A tryptophan on one of the target's helices is the most distinctive residue of this site, which also holds leucines, phenylalanines and the end of the chain. The target is 4a-hydroxytetrahydrobiopterin dehydratase from Paracoccaceae, and the binder is a 64-residue minibinder.

Target sequence: MTAVCLPCSEATPRLVPDDCRARMGGLHSDWVLDPAATCITRSFAFKGFAKPVQLANLCAWYAEKSGHHPDIAFGWGYARVTYTTHEIGGLSEVDFATAEGLDRLLA

Starting binder: PTVFRIRMEDGNLVILVFDDDDNLVAWRYASDVEVSIERESDGVFVVTIRDKDGNETEVRLRVQ

In silico complex, binder last:
Amino acid sequence: MTAVCLPCSEATPRLVPDDCRARMGGLHSDWVLDPAATCITRSFAFKGFAKPVQLANLCAWYAEKSGHHPDIAFGWGYARVTYTTHEIGGLSEVDFATAEGLDRLLA
Amino acid sequence: PTVFRIRMEDGNLVILVFDDDDNLVAWRYASDVEVSIERESDGVFVVTIRDKDGNETEVRLRVQ
Repeated sequence: MTAVCLPCSEATPRLVPDDCRARMGGLHSDWVLDPAATCITRSFAFKGFAKPVQLANLCAWYAEKSGHHPDIAFGWGYARVTYTTHEIGGLSEVDFATAEGLDRLLA
Repeated sequence: PTVFRIRMEDGNLVILVFDDDDNLVAWRYASDVEVSIERESDGVFVVTIRDKDGNETEVRLRVQ
């Protein structure tokens, strides 16, 4: 499957858990797949608040560029980025493709 | 938008993102690095990066 060119919808194919687990190998090792294979999350640790804010803003910019938006959480000392396809309640090709692109941006 | 990824010799990565109007809209760099950015001319920025040891690197970036 290739990078997504169209917005996600209820018809977007959902990846089965075995496919999700296999795709984790193409991501940065800090990405974590939830047990139900419904989302992937990467956590970042920092000192203070300024660097979490920087990460959140860069991820927000990347979300607008890529057209696929994560949930972003941050606070003192941390940031977390979570991809899922809300329309299907699970993971699709666009989640992995977008996470791979984020990894390349940050590498 | 234009993204610059500047890899320093010590492995630190400086990321600068400019929009289509030459505004800096996102960035990321380590806490022990100082970055200053000055517009030199239309579409050209001079970026000065100072590492933790005080060594300065100057990079000219052409946006677009």

All structures and outcomes here come from computed predictions of the interface, not from measurements. Each step mutates the parent, the best design so far, and is compared with it.

## Step 1: V3L

What happens when V3, on the binder's first strand, becomes leucine? The variant is less likely to bind, by the model. Valine rests against the target's W61, whereas the leucine variant cannot be placed reliably. Both are hydrophobic, so the longer shape may be the difficulty. The parent stays.

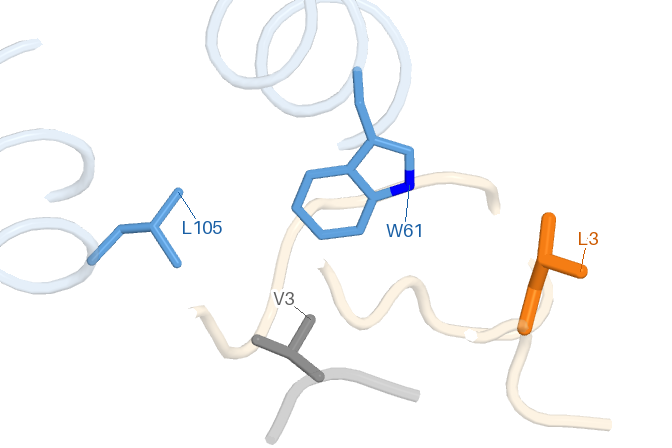
V3L (old side chain gray, new orange) is laid onto the parent's pose near the target's W61 and L105 (blue). Only one of the repeated predictions is pictured each time, with dashes for its possible hydrogen bonds; some don't hold up in repeat predictions, and the text doesn't count them.

## Step 2: I15T/R28F/A30F

How does I15T/R28F/A30F, spanning the second strand, the third strand and the following loop, compare? By the model, it is more likely to bind, and it becomes the parent.

R28 lay against the target's L58 and L106; F28 keeps these and adds F46, Q54 and L55. A30 only grazed the target's K51, while F30 meets F44, F46 and L106. I15 touched the target's L58, L105 and L106; T15 retains L58 and hydrogen-bonds to the backbone of L105, a bond that the binder's R5 loses. Aromatic rings plausibly suit this greasy patch, but the gain belongs to the mutations together.

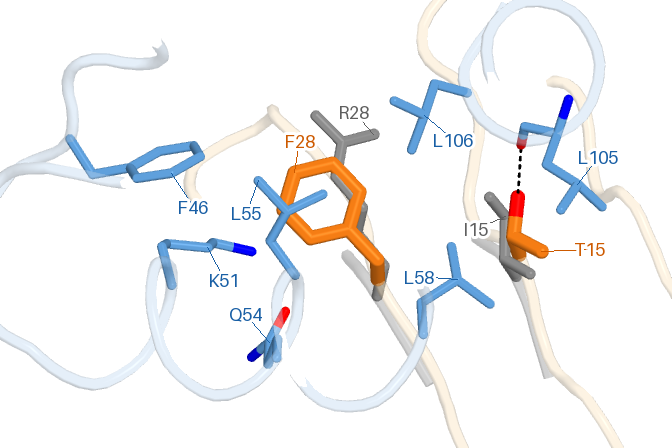
R28F and I15T are shown with the target's F46, K51, Q54, L55, L58, L105 and L106.

## Step 3: F28I

What does F28I do on the third strand? It leaves the design far less likely to bind, by the model, and is dropped. F28 sits among the target's F46, Q54, L55, L58 and L106, but isoleucine yields no dependable complex. A short, branched side chain probably lacks the reach of phenylalanine or the original arginine.

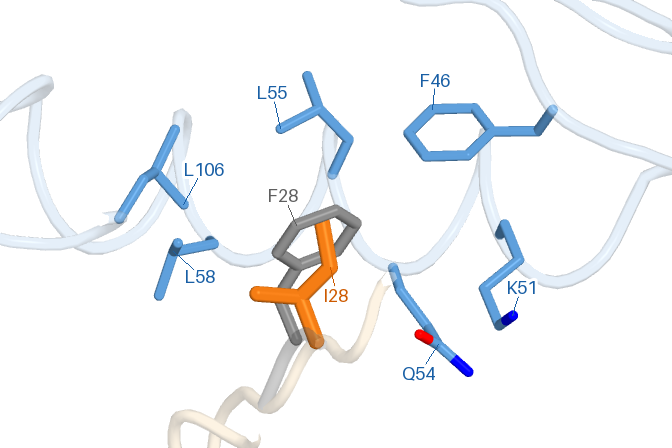
F28I is shown among the target's F46, K51, Q54, L55, L58 and L106.

## Step 4: A26W/Y29D/S31H

How does A26W/Y29D/S31H, on the third strand and the next loop, fare? The model rates it far less likely to bind, so the parent stays. A26 lay against the target's L58, Y29 leaned on K51, and both Y29 and S31 made backbone hydrogen bonds to that lysine. The variant has no trustworthy placement. Tryptophan may crowd the helix, though the other mutations could also be responsible.

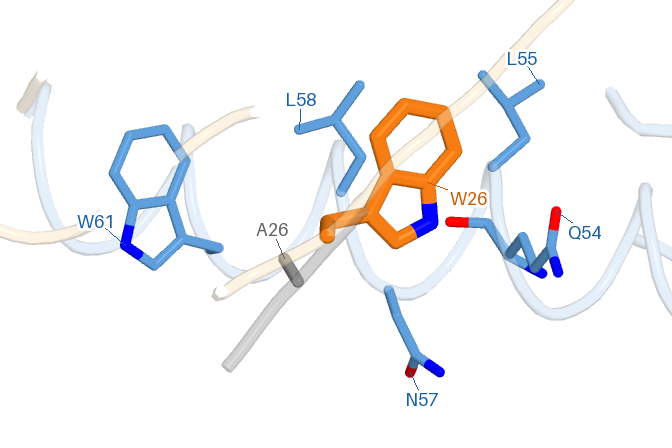
A26W is shown beside the target's Q54, L55, N57, L58 and W61.

## Step 5: R5A

What follows from R5A on the first strand? Binding becomes far less likely, by the model, and the mutation is discarded. In the parent, R5 hydrogen-bonds to the backbone of the target's R104. Alanine's side chain cannot donate such a bond, which may be why no reliable arrangement emerges.

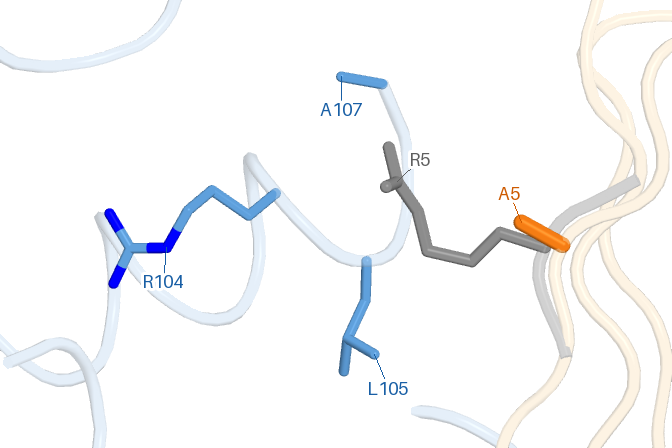
R5A is laid onto the parent's pose near the target's R104, L105 and A107.

## Step 6: V3L/R5H/A26S

What is the effect of V3L/R5H/A26S, across the first and third strands? This design is far less likely to bind, by the model, and is set aside. The parent's V3 touches the target's W61, R5 bonds to the R104 backbone, and A26 touches L58; the variant's position is uncertain. V3L was unfavorable alone, and histidine is shorter than arginine, but each mutation's share is unknown.

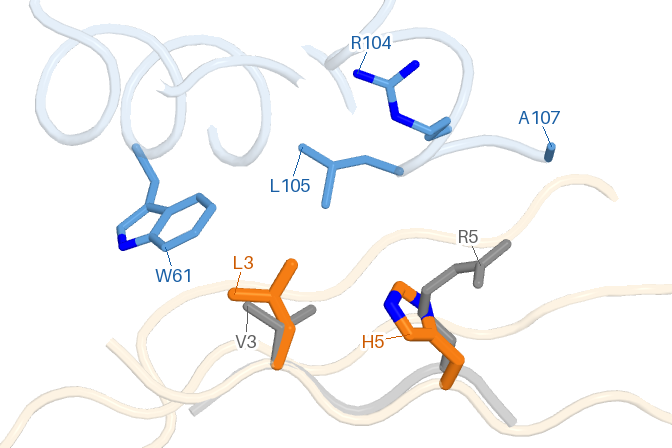
R5H and V3L are laid onto the parent's pose near the target's W61, R104, L105 and A107.

## Step 7: Y29W

What does Y29W do in the loop after the third strand? The model finds it more likely to bind, and it is carried forward. Y29 both leaned on the target's K51 and bonded to it through the binder's backbone. W29 keeps only the hydrogen bond, so the contacts do not explain the gain.

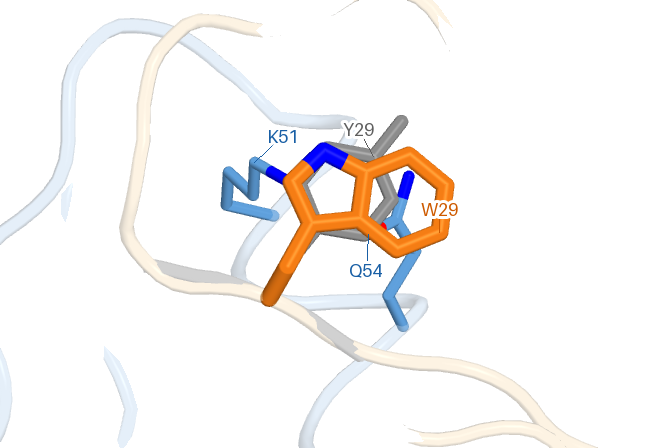
Y29W is shown with the target's K51 and Q54.

## Step 8: V17S

How does V17S on the second strand turn out? It is far less likely to bind, by the model, and the parent stays. Serine still touches the target's W61, and the binder even gains contacts from T15 to L58 and from A26 to W61. A small polar side chain is presumably a poorer partner for the indole ring than valine, and it may support the strand less well.

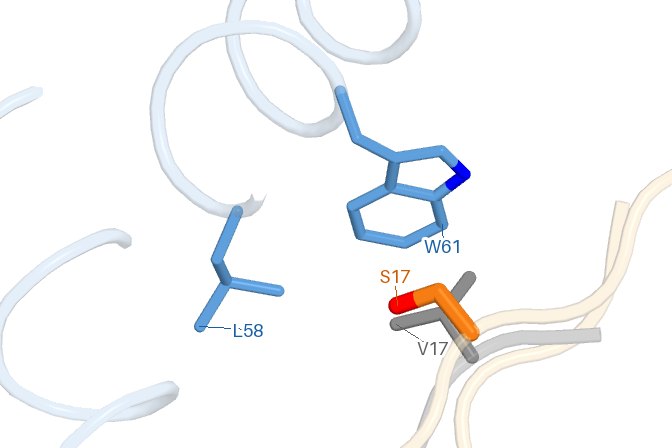
V17S is shown beside the target's L58 and W61.

## Step 9: W29Y/F30S/S31D

What happens when the loop receives W29Y/F30S/S31D? By the model, binding is less likely, so these mutations are not kept.

Y29 keeps the backbone bond to the target's K51, and both Y29 and D31 rest on that lysine, which S31 only brushed. F30 lay against the target's F44 and F46, whereas S30 merely grazes K51. Elsewhere, the binder's R5 gains a bond to the A107 backbone, T15 trades its L105 bond for contact with L58, and F28 loses L58. Removing the ring at 30 is a plausible cause, though this step also reverses the favorable Y29W.

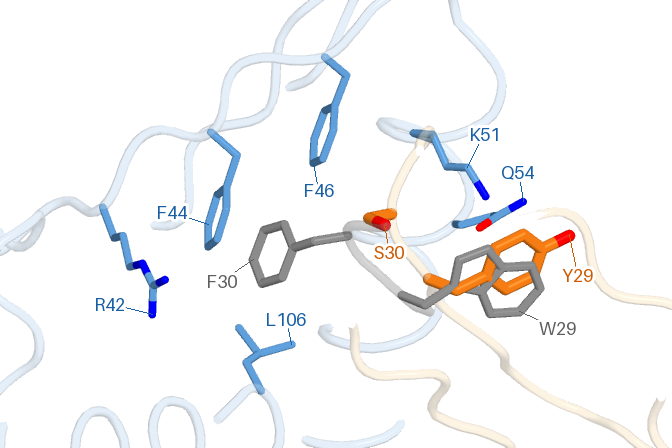
F30S and W29Y are shown with the target's R42, F44, F46, K51, Q54 and L106.

## Step 10: F30M

How does F30M, in the same loop, compare? The model judges it far less likely to bind, and F30 stays. The ring met the target's F44 and F46, but methionine gives no convincing complex. A flexible hydrophobic chain seems a poor substitute for a flat ring against these aromatics.

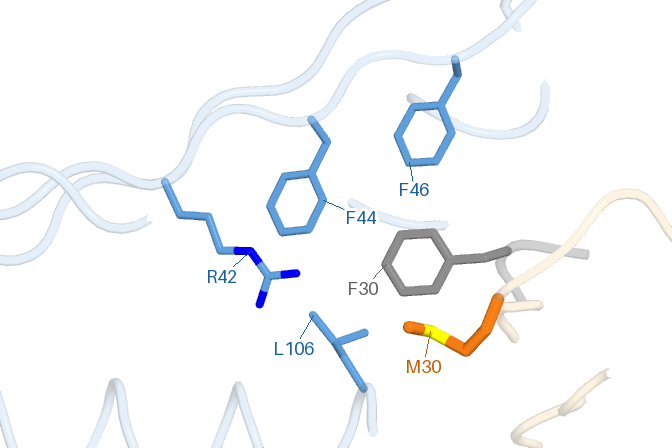
F30M is shown near the target's R42, F44, F46 and L106.

## Step 11: F30H

What about F30H? This variant is far less likely to bind, by the model, and is dropped. Histidine keeps contact with the target's F46 but loses F44, while the binder's T15 gains contact with L58. Together with the methionine result, this suggests that the position needs a ring that is also large and nonpolar.

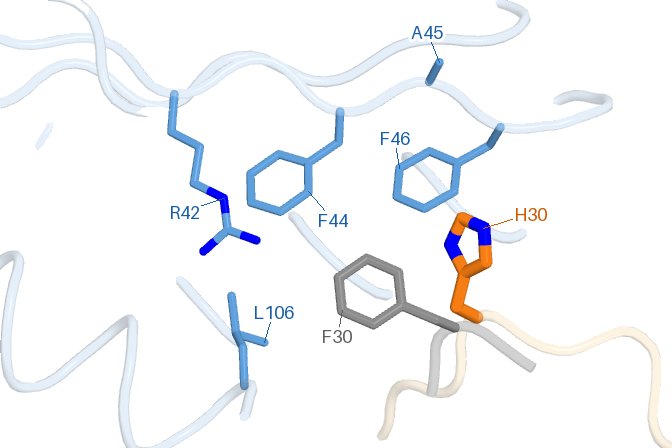
F30H is shown near the target's R42, F44, A45, F46 and L106.

## Step 12: R5I

What does R5I do on the first strand? It makes binding far less likely, by the model, so the parent stays. Isoleucine cannot replace arginine's hydrogen bond to the target's R104 backbone, and the binder cannot be positioned with confidence. The alanine, histidine and isoleucine variants all fit a need for a long hydrogen-bond donor.

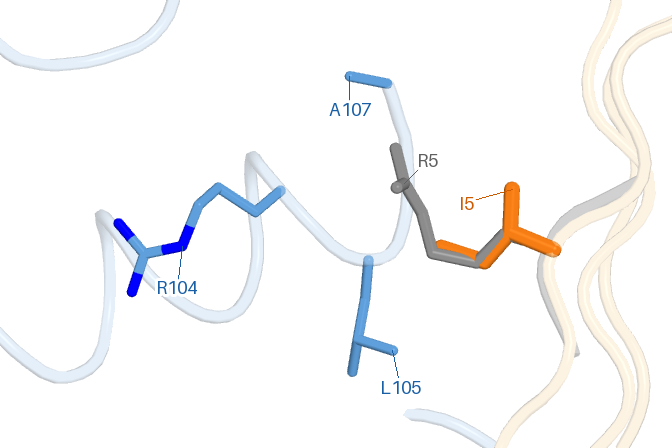
R5I is laid onto the parent's pose near the target's R104, L105 and A107.

## Step 13: P1S

How does P1S, at the binder's N-terminus, fare? By the model, it is more likely to bind, and it becomes the parent. Proline rested on the target's W61, while serine only skims W61 and K65. A more flexible end might let its neighbors settle, but the contacts give no clear reason.

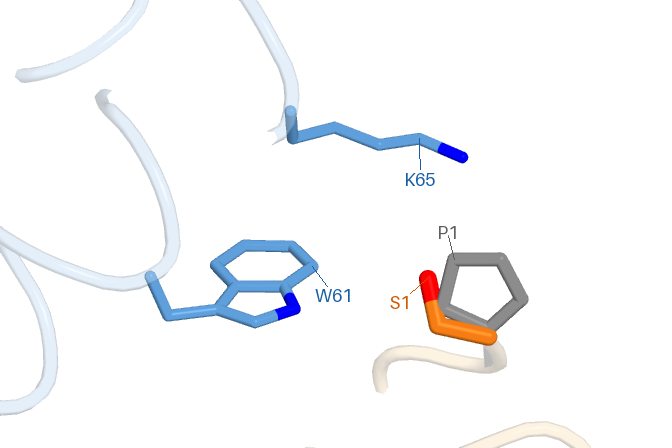
P1S is shown with the target's W61 and K65.

## Step 14: W27Q

What follows from W27Q on the third strand? The design is about as likely to bind as its parent, by the model, and W27 is retained. Both side chains lie against the target's Q54, so this polar neighbor does not appear to need an aromatic partner.

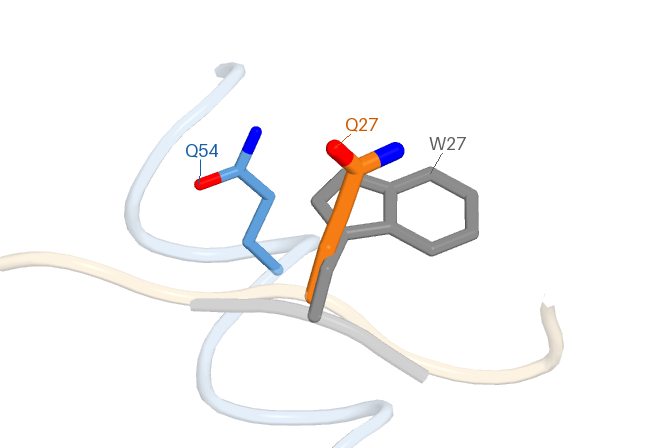
W27Q is shown beside the target's Q54.

## Step 15: N23D

What is the effect of N23D, in the loop before the third strand? The model rates it less likely to bind, and it is discarded. Neither residue touches the target consistently, and the binder's F30 even gains contact with L106, so the contacts leave this unexplained. Extra negative charge in an already acidic loop might strain the binder.

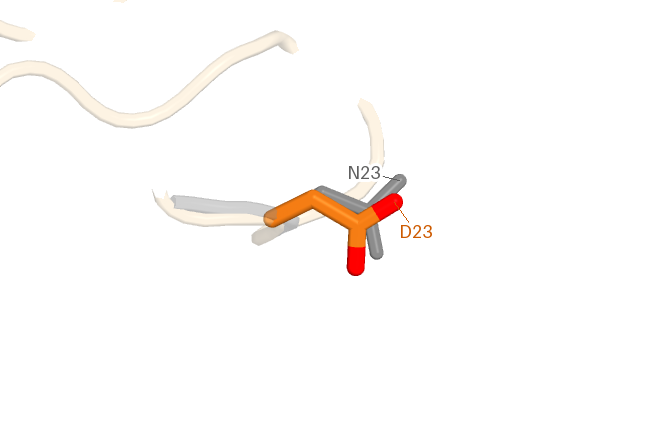
N23D is shown with no target residue close enough to draw.

## Step 16: R7A/D10N/W27Q

How does R7A/D10N/W27Q, affecting the first strand, the next loop and the third strand, compare? It is far less likely to bind, by the model, and the parent stays. R7 bonded to the backbone of the target's A107, D10 had no lasting contact, and W27 touched Q54; the variant has no credible placement. Since W27Q alone changed little, losing the R7 bond is the leading suspect, though D10N or the combination may matter.

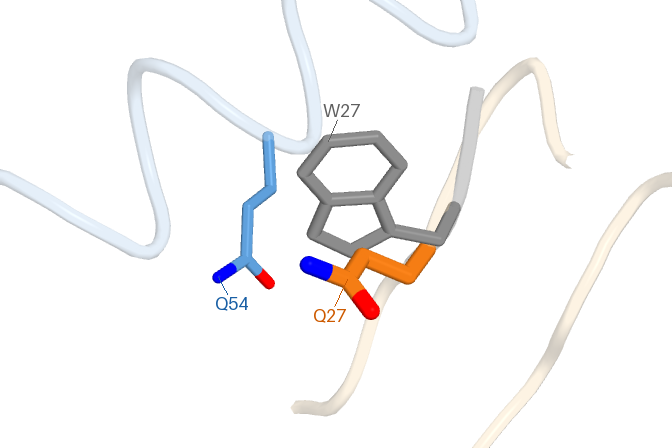
W27Q is shown with the target's Q54.

## What the target wants

The best design carries P1S/I15T/R28F/Y29W/A30F. By the model, it is far more likely to bind than the starting design, and its interface is predicted with confidence.

Final binder: STVFRIRMEDGNLVTLVFDDDDNLVAWFWFSDVEVSIERESDGVFVVTIRDKDGNETEVRLRVQ

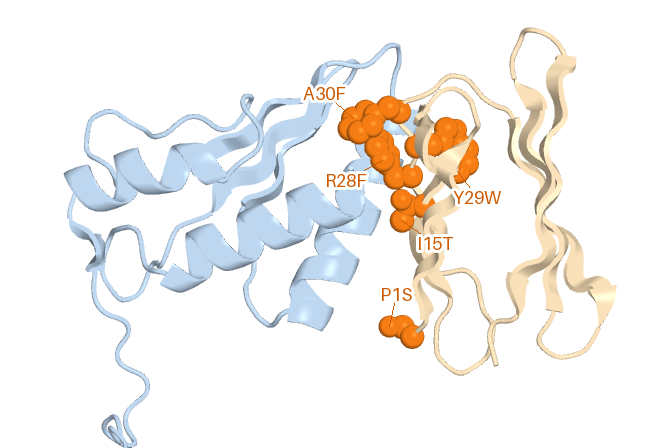
The whole final complex shows the target in pale blue, the binder in pale orange, and side chains that differ from the start as orange spheres.

The predictions favor phenylalanine at binder positions 28 and 30, the first among the target's F46, Q54, L55, L58 and L106, the second against F44 and F46. They favor valines at 3 and 17 against the target's W61, and arginine at 5 reaching the R104 backbone. Arginine at 7, bonded to the A107 backbone, probably helps too.

Around this core, the binder's T15 and A26 meet the target's L58, L13 meets A107, and the backbones of V25 and W29 bond to N57 and K51, respectively. Tryptophan at 29 and serine at 1 are preferred for unclear reasons, while 27 accepts tryptophan or glutamine.

The predictions argue against replacing either phenylalanine with a smaller, more polar or nonaromatic side chain, shortening R5, or placing leucine at 3, serine at 17 or aspartate at 23. Changes to A26 were unfavorable only in combinations, so keeping it small and nonpolar is a more tentative lesson.